Fitting a nanobody to an Aha1-like domain

A protein surface that mixes greasy side chains with charged and polar ones poses a double problem: a binder has to cover the first kind without stripping water from the second and offering nothing in return. The target here, an Activator of Hsp90 ATPase homologue 1/2-like C-terminal domain-containing protein from Hyphomicrobiales, presents such a mixture across helices and loops. All structures and binding effects below are model predictions, and experiments might disagree.

The target: MDTAAESYARGKTAEPYGTMLAPETVRIERLLPGPIERVWSYLTDSDKRAKWFAGGPMELRQGGAVSLTFRNSDLSDGETHPDSVCSADGVDHVMTGVITKCEPPRLLSFNWSADGTGTDTTFELSQEGPDTRLVVTHRRIPNRMQLVNMSAGWHVHIGILIDLLSETTPRRFWPEQIRLMKVYQARFAE

The starting nanobody: QVQLQESGGGTVQPGGSLKLSCSAAPEKFIDGITVGWFRQAPGQEREFVAGILWGNGRTYYADSVKGRFTISRDNAMNAVYLQMNSVKAEDTAVYYCAAVLLGPIFTSPDVYLYWGQGTQVTVSS

In silico complex, binder last:
Amino acid sequence: MDTAAESYARGKTAEPYGTMLAPETVRIERLLPGPIERVWSYLTDSDKRAKWFAGGPMELRQGGAVSLTFRNSDLSDGETHPDSVCSADGVDHVMTGVITKCEPPRLLSFNWSADGTGTDTTFELSQEGPDTRLVVTHRRIPNRMQLVNMSAGWHVHIGILIDLLSETTPRRFWPEQIRLMKVYQARFAE
Amino acid sequence: QVQLQESGGGTVQPGGSLKLSCSAAPEKFIDGITVGWFRQAPGQEREFVAGILWGNGRTYYADSVKGRFTISRDNAMNAVYLQMNSVKAEDTAVYYCAAVLLGPIFTSPDVYLYWGQGTQVTVSS
């Protein structure tokens, strides 16, 4: 049963693993609590997006600039793995890219480079009763190490989003990222 | 897929120096990858020695080696080095290179997904 993906003990929502649609493409689908407009605001509002993914400005139109600042150690109670003593200085990474599609409240897509030649992320939202179905598709990933890292990353980040929308304590990013990278490495082996 | 290979191990006198290297193939080290040196003496658990972020060169050292060991990278050679100076008998161990595409430097060996086979360093008179 492929829904043997872990259920997070607090959320009760099934969290199936991301699917490799092609060697350079991963897709993750989740049912998120709450209405589509609320979920859309967690994609597009810098302060809300910073709580689960990355803050920073987005010009919400095709061709608009996007800048994302990743602070993964700040996504939960400020704690990383208990044996970790080395963290980035609060900012893990700054990405600058370009919006390729924006159709509120249903579609947001951006490229991870400003010239449009990088990898692509597409968020698709649809209302499903009281809740919102999110599909994340990340394309043009250049190698297996990055595919594993990005698949685990989306899994954890969306998990934190679910925790926030469910009003529960966000899961810790680094322990989950580390665990899930091992899982995805195994799943994507041949 | 990256495979790691250590070299440079051997016997060195106390107070002496030795340089270890770690290379990756067929994939090269890329931005975001963390490379760590770990060591294991007989009967001991594998312990962190030093780590480096490939992209920006930020480093971190275990207290037991600060000021004596230096970790560095060479983009052209696609290699990470551990320069061991002022070595002590307690530095005797098998030294392992390890890597993970994760970002921060972690001192726990269970974080690292890719490991070399190890190179022996023996400090003896």

Numbering is sequential along each chain, with no antibody scheme. Substitutions are always in the binder, and each candidate is built from and compared with the reference, the best design so far.

E27Y, P104I and Y114G together flag a large predicted loss of affinity. In the reference, E27 in CDR1 and Y114 in CDR3 lie against the target's M145, while P104 in CDR3 meets its W174. The candidate cannot be placed reliably, so no new contacts explain the loss.

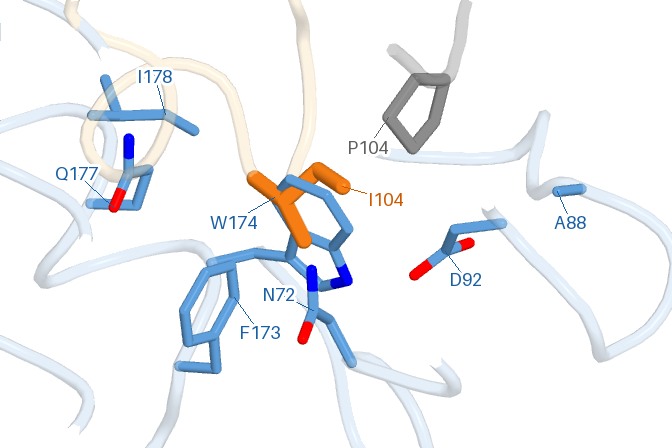
P104I laid onto the earlier design's pose near target W174 and I178, with the old side chain gray, the new one orange and target residues blue. These views use one predicted model apiece and draw its polar contacts as dashes; the description keeps to bonds found in a majority of the models.

With L101V, T107V and L113A installed in CDR3, the binder is predicted to be far inferior. Position 101 gives up target M145, Q146 and a backbone hydrogen bond to N149, while A113 only grazes target M181 and Q185. V107 still bonds to target D83 through its backbone, but the pose shifts. The shortened side chains probably leave too little helix surface covered.

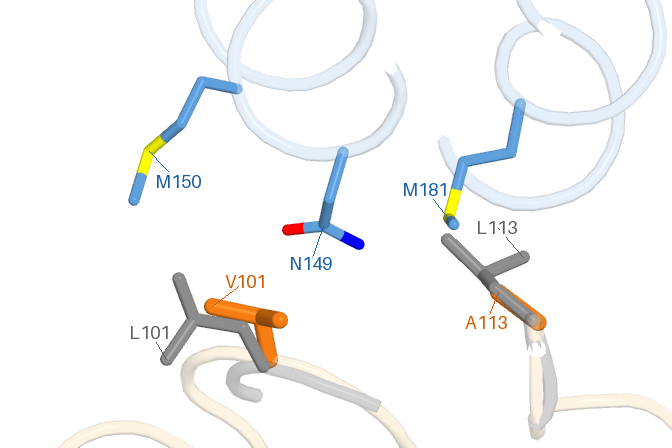
L101V and L113A near target N149, M150 and M181, with the old binder laid onto the new pose.

The Y60D, P104L and Y114D candidate performs better in prediction and becomes the reference. D60 in CDR2 keeps contact with target V85, L104 adds target C86 to W174, and D114 largely releases target M145. Leucine's longer reach may help, though no substitution can take the credit alone.

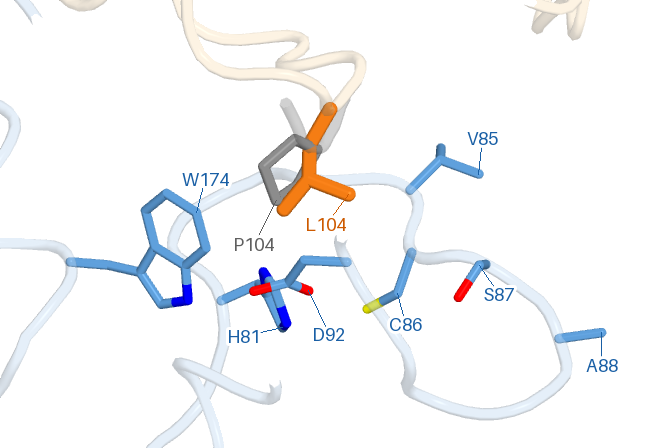
P104L near target C86 and W174.

For R58S with L113H, predicted affinity falls sharply. R58 in CDR2 only brushes the target, whereas L113 rests on target M181, K182 and Q185. No trustworthy pose emerges, so the more polar histidine is only a suspect.

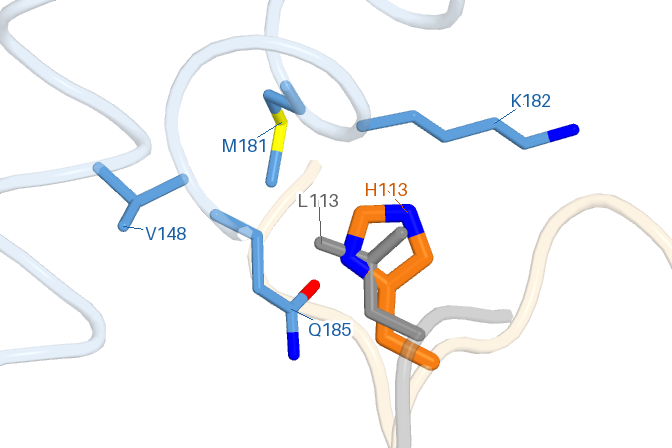
L113H near target M181, K182 and Q185.

Following L101D, F106Y and S108A, the binder is expected to bind much more weakly. Y106 keeps target S84 and W174, and A108 nearly loses target D83. D101 retains its backbone bond to target N149 but loses Q146, and its carboxylate is plausibly a poor neighbor for the target's greasy M145.

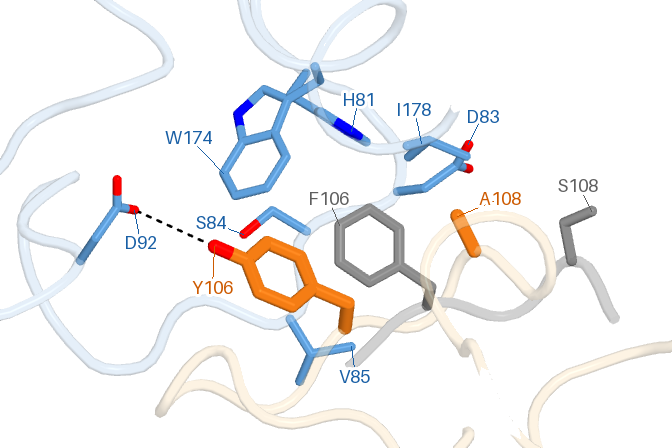
F106Y and S108A near target D83, S84 and W174.

F106A alone flags a predicted affinity gain, and it is carried forward. The phenyl ring lay against target S84 and W174; the alanine meets P82 instead. Around it, L104 gains target P82 and D83, and R58 forms a salt bridge with D83, although binder contacts with target V85 and T107's backbone bond to D83 disappear. Removing bulk apparently lets CDR3 and the target's loop fit together differently.

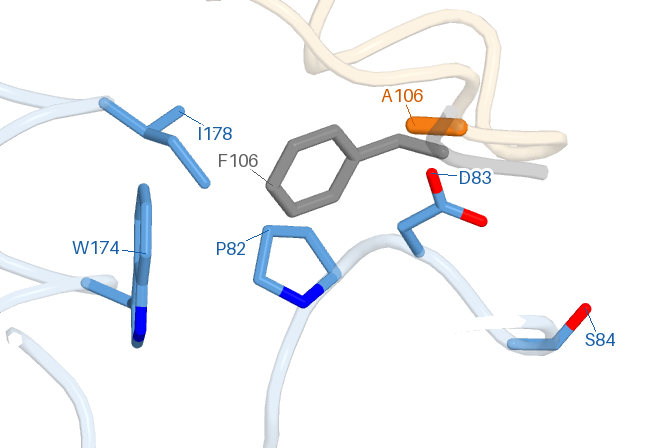
F106A near target P82, S84 and W174.

With L104Q installed, the modelled binder is inferior. Leucine spans target H81, P82, D83 and W174, while glutamine meets only V85 and W174. R58 trades its salt bridge for a hydrogen bond to target S87, and I105 loses its backbone bond to D83. This single substitution suggests that a nonpolar side chain here helps hold the target's loop.

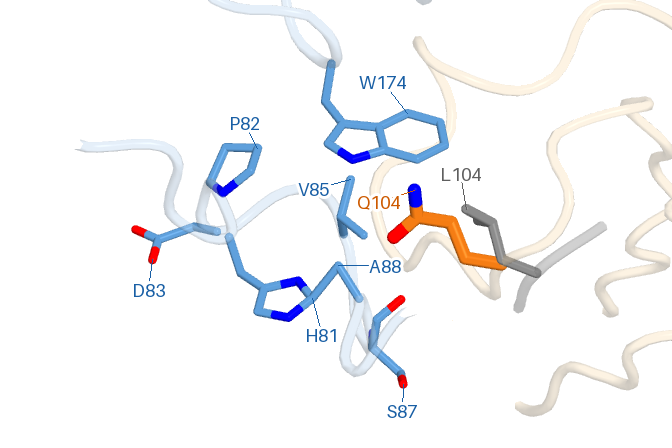
L104Q near target H81, P82, D83, V85 and W174.

The I33F, L101M and D110W candidate is predicted to perform far worse. F33 in CDR1 keeps target M145, M101 adds contact with N149, and W110 in CDR3 adds I178 and K182. Yet R58, L104 and I105 all let go of target D83, which may outweigh the added surface.

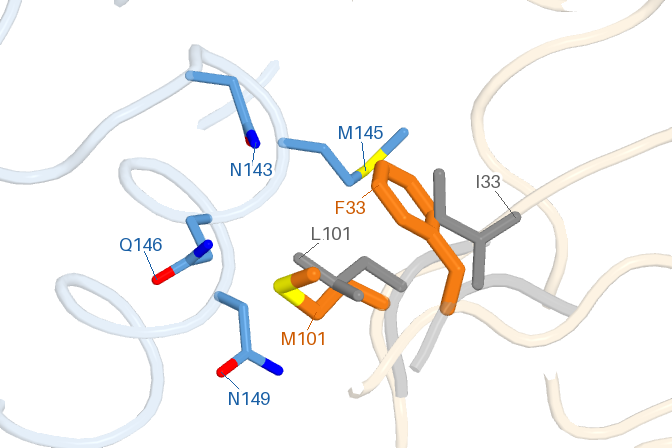
L101M and I33F near target M145, Q146 and N149.

For L102I, computed affinity stays about level, and the reference stands. Both isomers touch target W174 and M181, so this hydrophobic CDR3 position seems to tolerate either branching pattern.

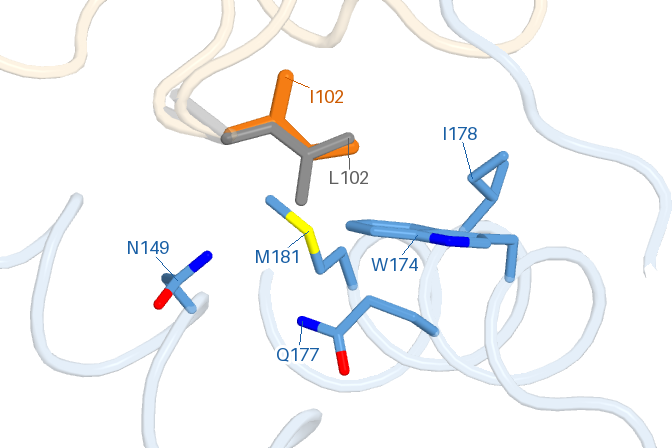
L102I near target W174 and M181.

Following L102E, L104F and A106L, predicted binding is much weaker. The reference residues cover target M181, W174 and the loop around P82, but the candidate has no dependable pose. A charge on a greasy patch and crowding at the loop are both possible causes.

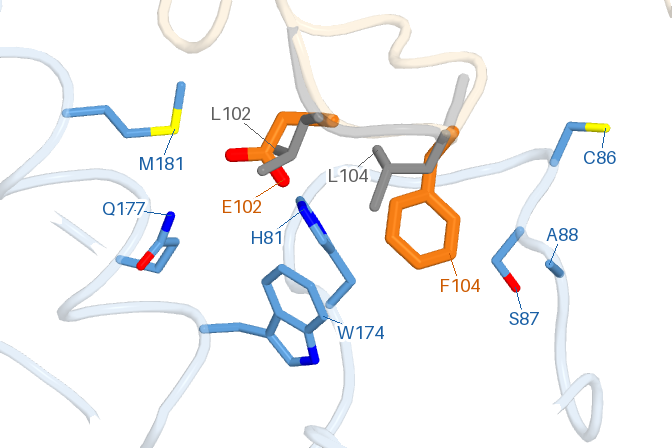
L104F and L102E near target H81, W174 and M181.

R58E with L104I flags a predicted affinity loss. E58 has no lasting contact, as might be expected when an acid replaces the partner of target D83. I104 keeps target W174 but misses H81, P82 and D83. Either substitution could be responsible.

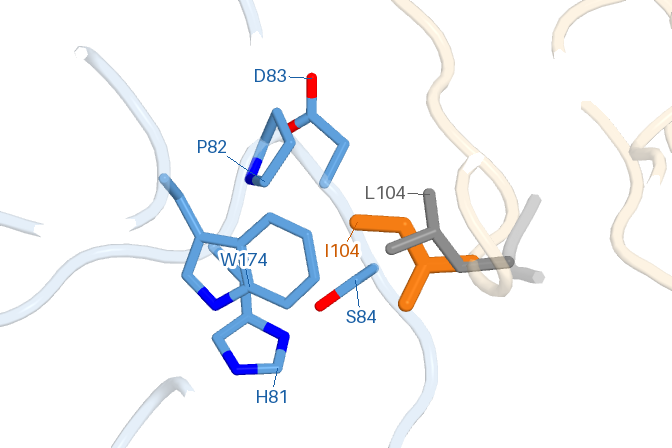
L104I near target H81, P82, D83 and W174.

With E27I and L101F installed, the binder is predicted to be superior and becomes the reference. E27 only skimmed target N143 and R144, and I27 makes no steady contact. F101 keeps target M145, Q146 and the backbone bond to N149, while also resting against N149. The broad ring is the likelier contributor, though it is not tested alone.

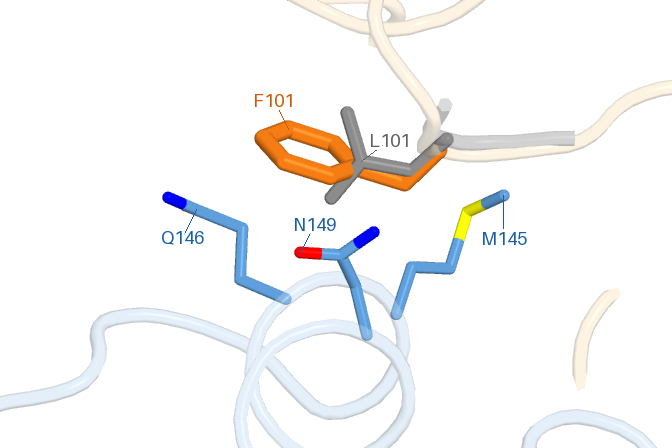
L101F near target M145, Q146 and N149.

The F101L, L104P and A106Y candidate performs far worse in prediction. As the pose shifts, L101 exchanges target M145 for M150, P104 keeps only W174, and Y106 leaves P82 for W174. The R58 salt bridge also breaks. Restoring two starting residues and a ring at 106 appears to undo the fit.

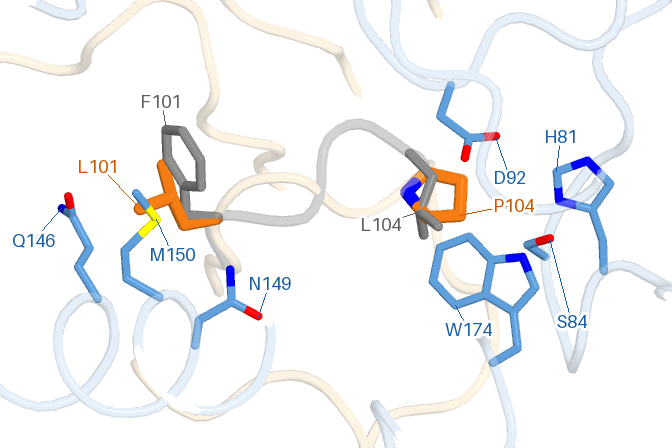
F101L and L104P near target H81, N149, M150 and W174, with the old binder laid onto the new pose.

For F101T, I105M and V111L, predicted affinity falls steeply. T101 touches the same target residues but loses the backbone bond to N149. M105 bonds to target C86 instead of D83, L111 adds target S84 to I178, and R58 loses its salt bridge. The grip on both helix and loop seems to suffer.

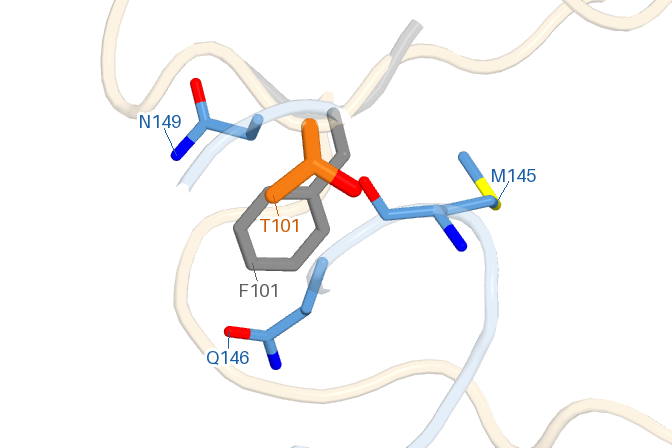
F101T near target M145, Q146 and N149.

Following I27E, I105L and D114Y, the binder is expected to bind about as strongly as before, and the reference stays. E27 hydrogen bonds to target N143 and the R144 backbone, and Y114 replaces a hydrogen bond to target Q185 with packing against M145 and Q185. L105 moves from target D83 to V85, and the R58 salt bridge goes. The gains may simply offset the losses.

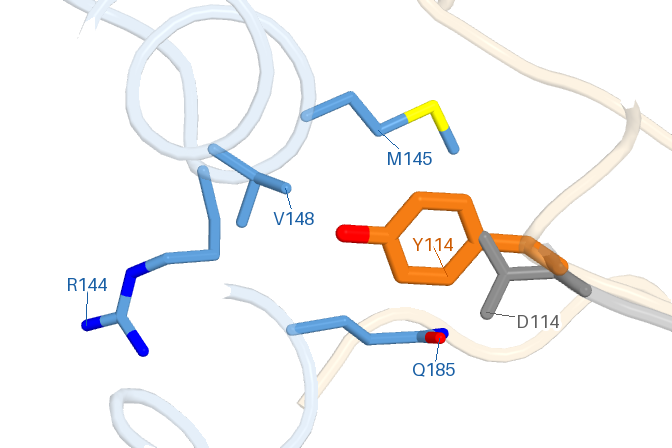
D114Y near target M145 and Q185.

A106V with D110L flags a predicted loss of affinity. V106 still meets target P82, and L110 retains the backbone bond to target K182. The contacts do not explain the drop, though extra bulk at 106 or losing an acid near that lysine could.

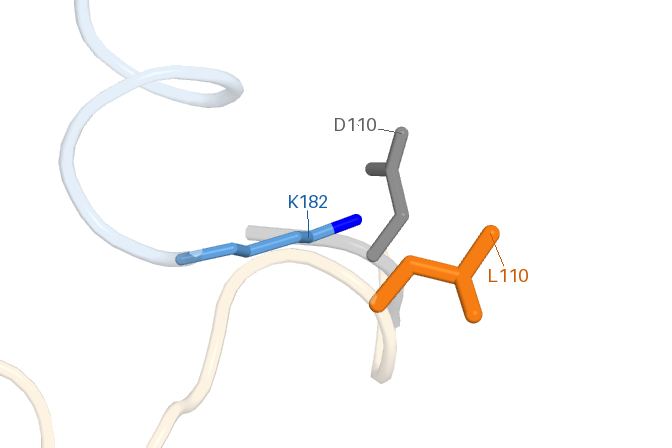
D110L near target K182.

With I27V, V100F and I105L installed, the binder is predicted to be far inferior. V27 remains without a steady partner, and F100 in CDR3, like the valine before it, only grazes target M145. The pose shifts, and R58, L104 and position 105 all lose target D83. I105L is tolerated in other company above, so it cannot simply take the blame.

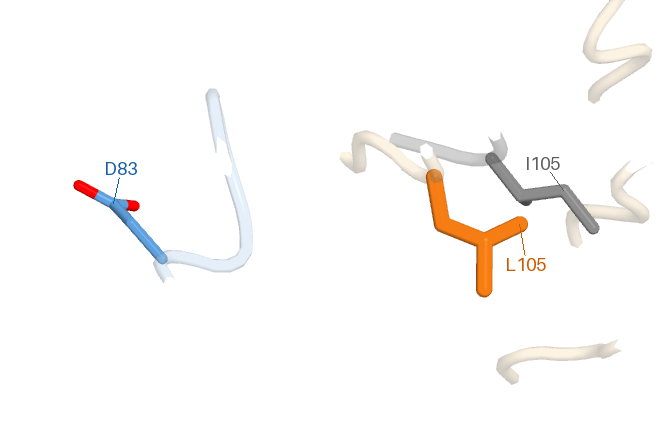
I105L near target D83.

The best design overall carries E27I, Y60D, L101F, P104L, F106A and Y114D. It is predicted to bind far better than the start, with a confidently modelled interface.

Its sequence: QVQLQESGGGTVQPGGSLKLSCSAAPIKFIDGITVGWFRQAPGQEREFVAGILWGNGRTDYADSVKGRFTISRDNAMNAVYLQMNSVKAEDTAVYYCAAVFLGLIATSPDVYLDWGQGTQVTVSS

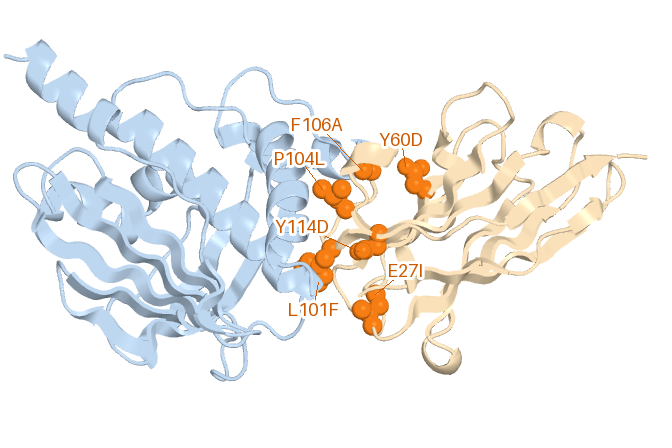
The whole final complex, with the target pale blue, the binder pale orange and side chains that differ from the start as orange spheres.

The predictions favor a binder that holds the target's loop and both neighboring helices, mostly through CDR3. At the loop, the clearest preferences are leucine at 104, spanning target H81, P82, D83 and W174, and a small alanine at 106. R58 and the backbone of I105 bond to target D83, although other contacts can apparently compensate for them.

On the helix bearing target M145, Q146 and N149, the favored design places a broad hydrophobic F101 that keeps its backbone bond to N149, supported by V2, I30 and I33. On the other helix, it uses leucine or isoleucine at 102 against target M181, V111 against I178 and L113 along M181, K182 and Q185, with D110 and D114 supplying hydrogen bonds.

The predictions argue most directly against glutamine at 104 and phenylalanine at 106. More tentatively, since these substitutions come in groups, they disfavor other bulky residues at 106, small or polar residues at 101 and 113, acids at 58 and 102, and added bulk that costs the hold on target D83.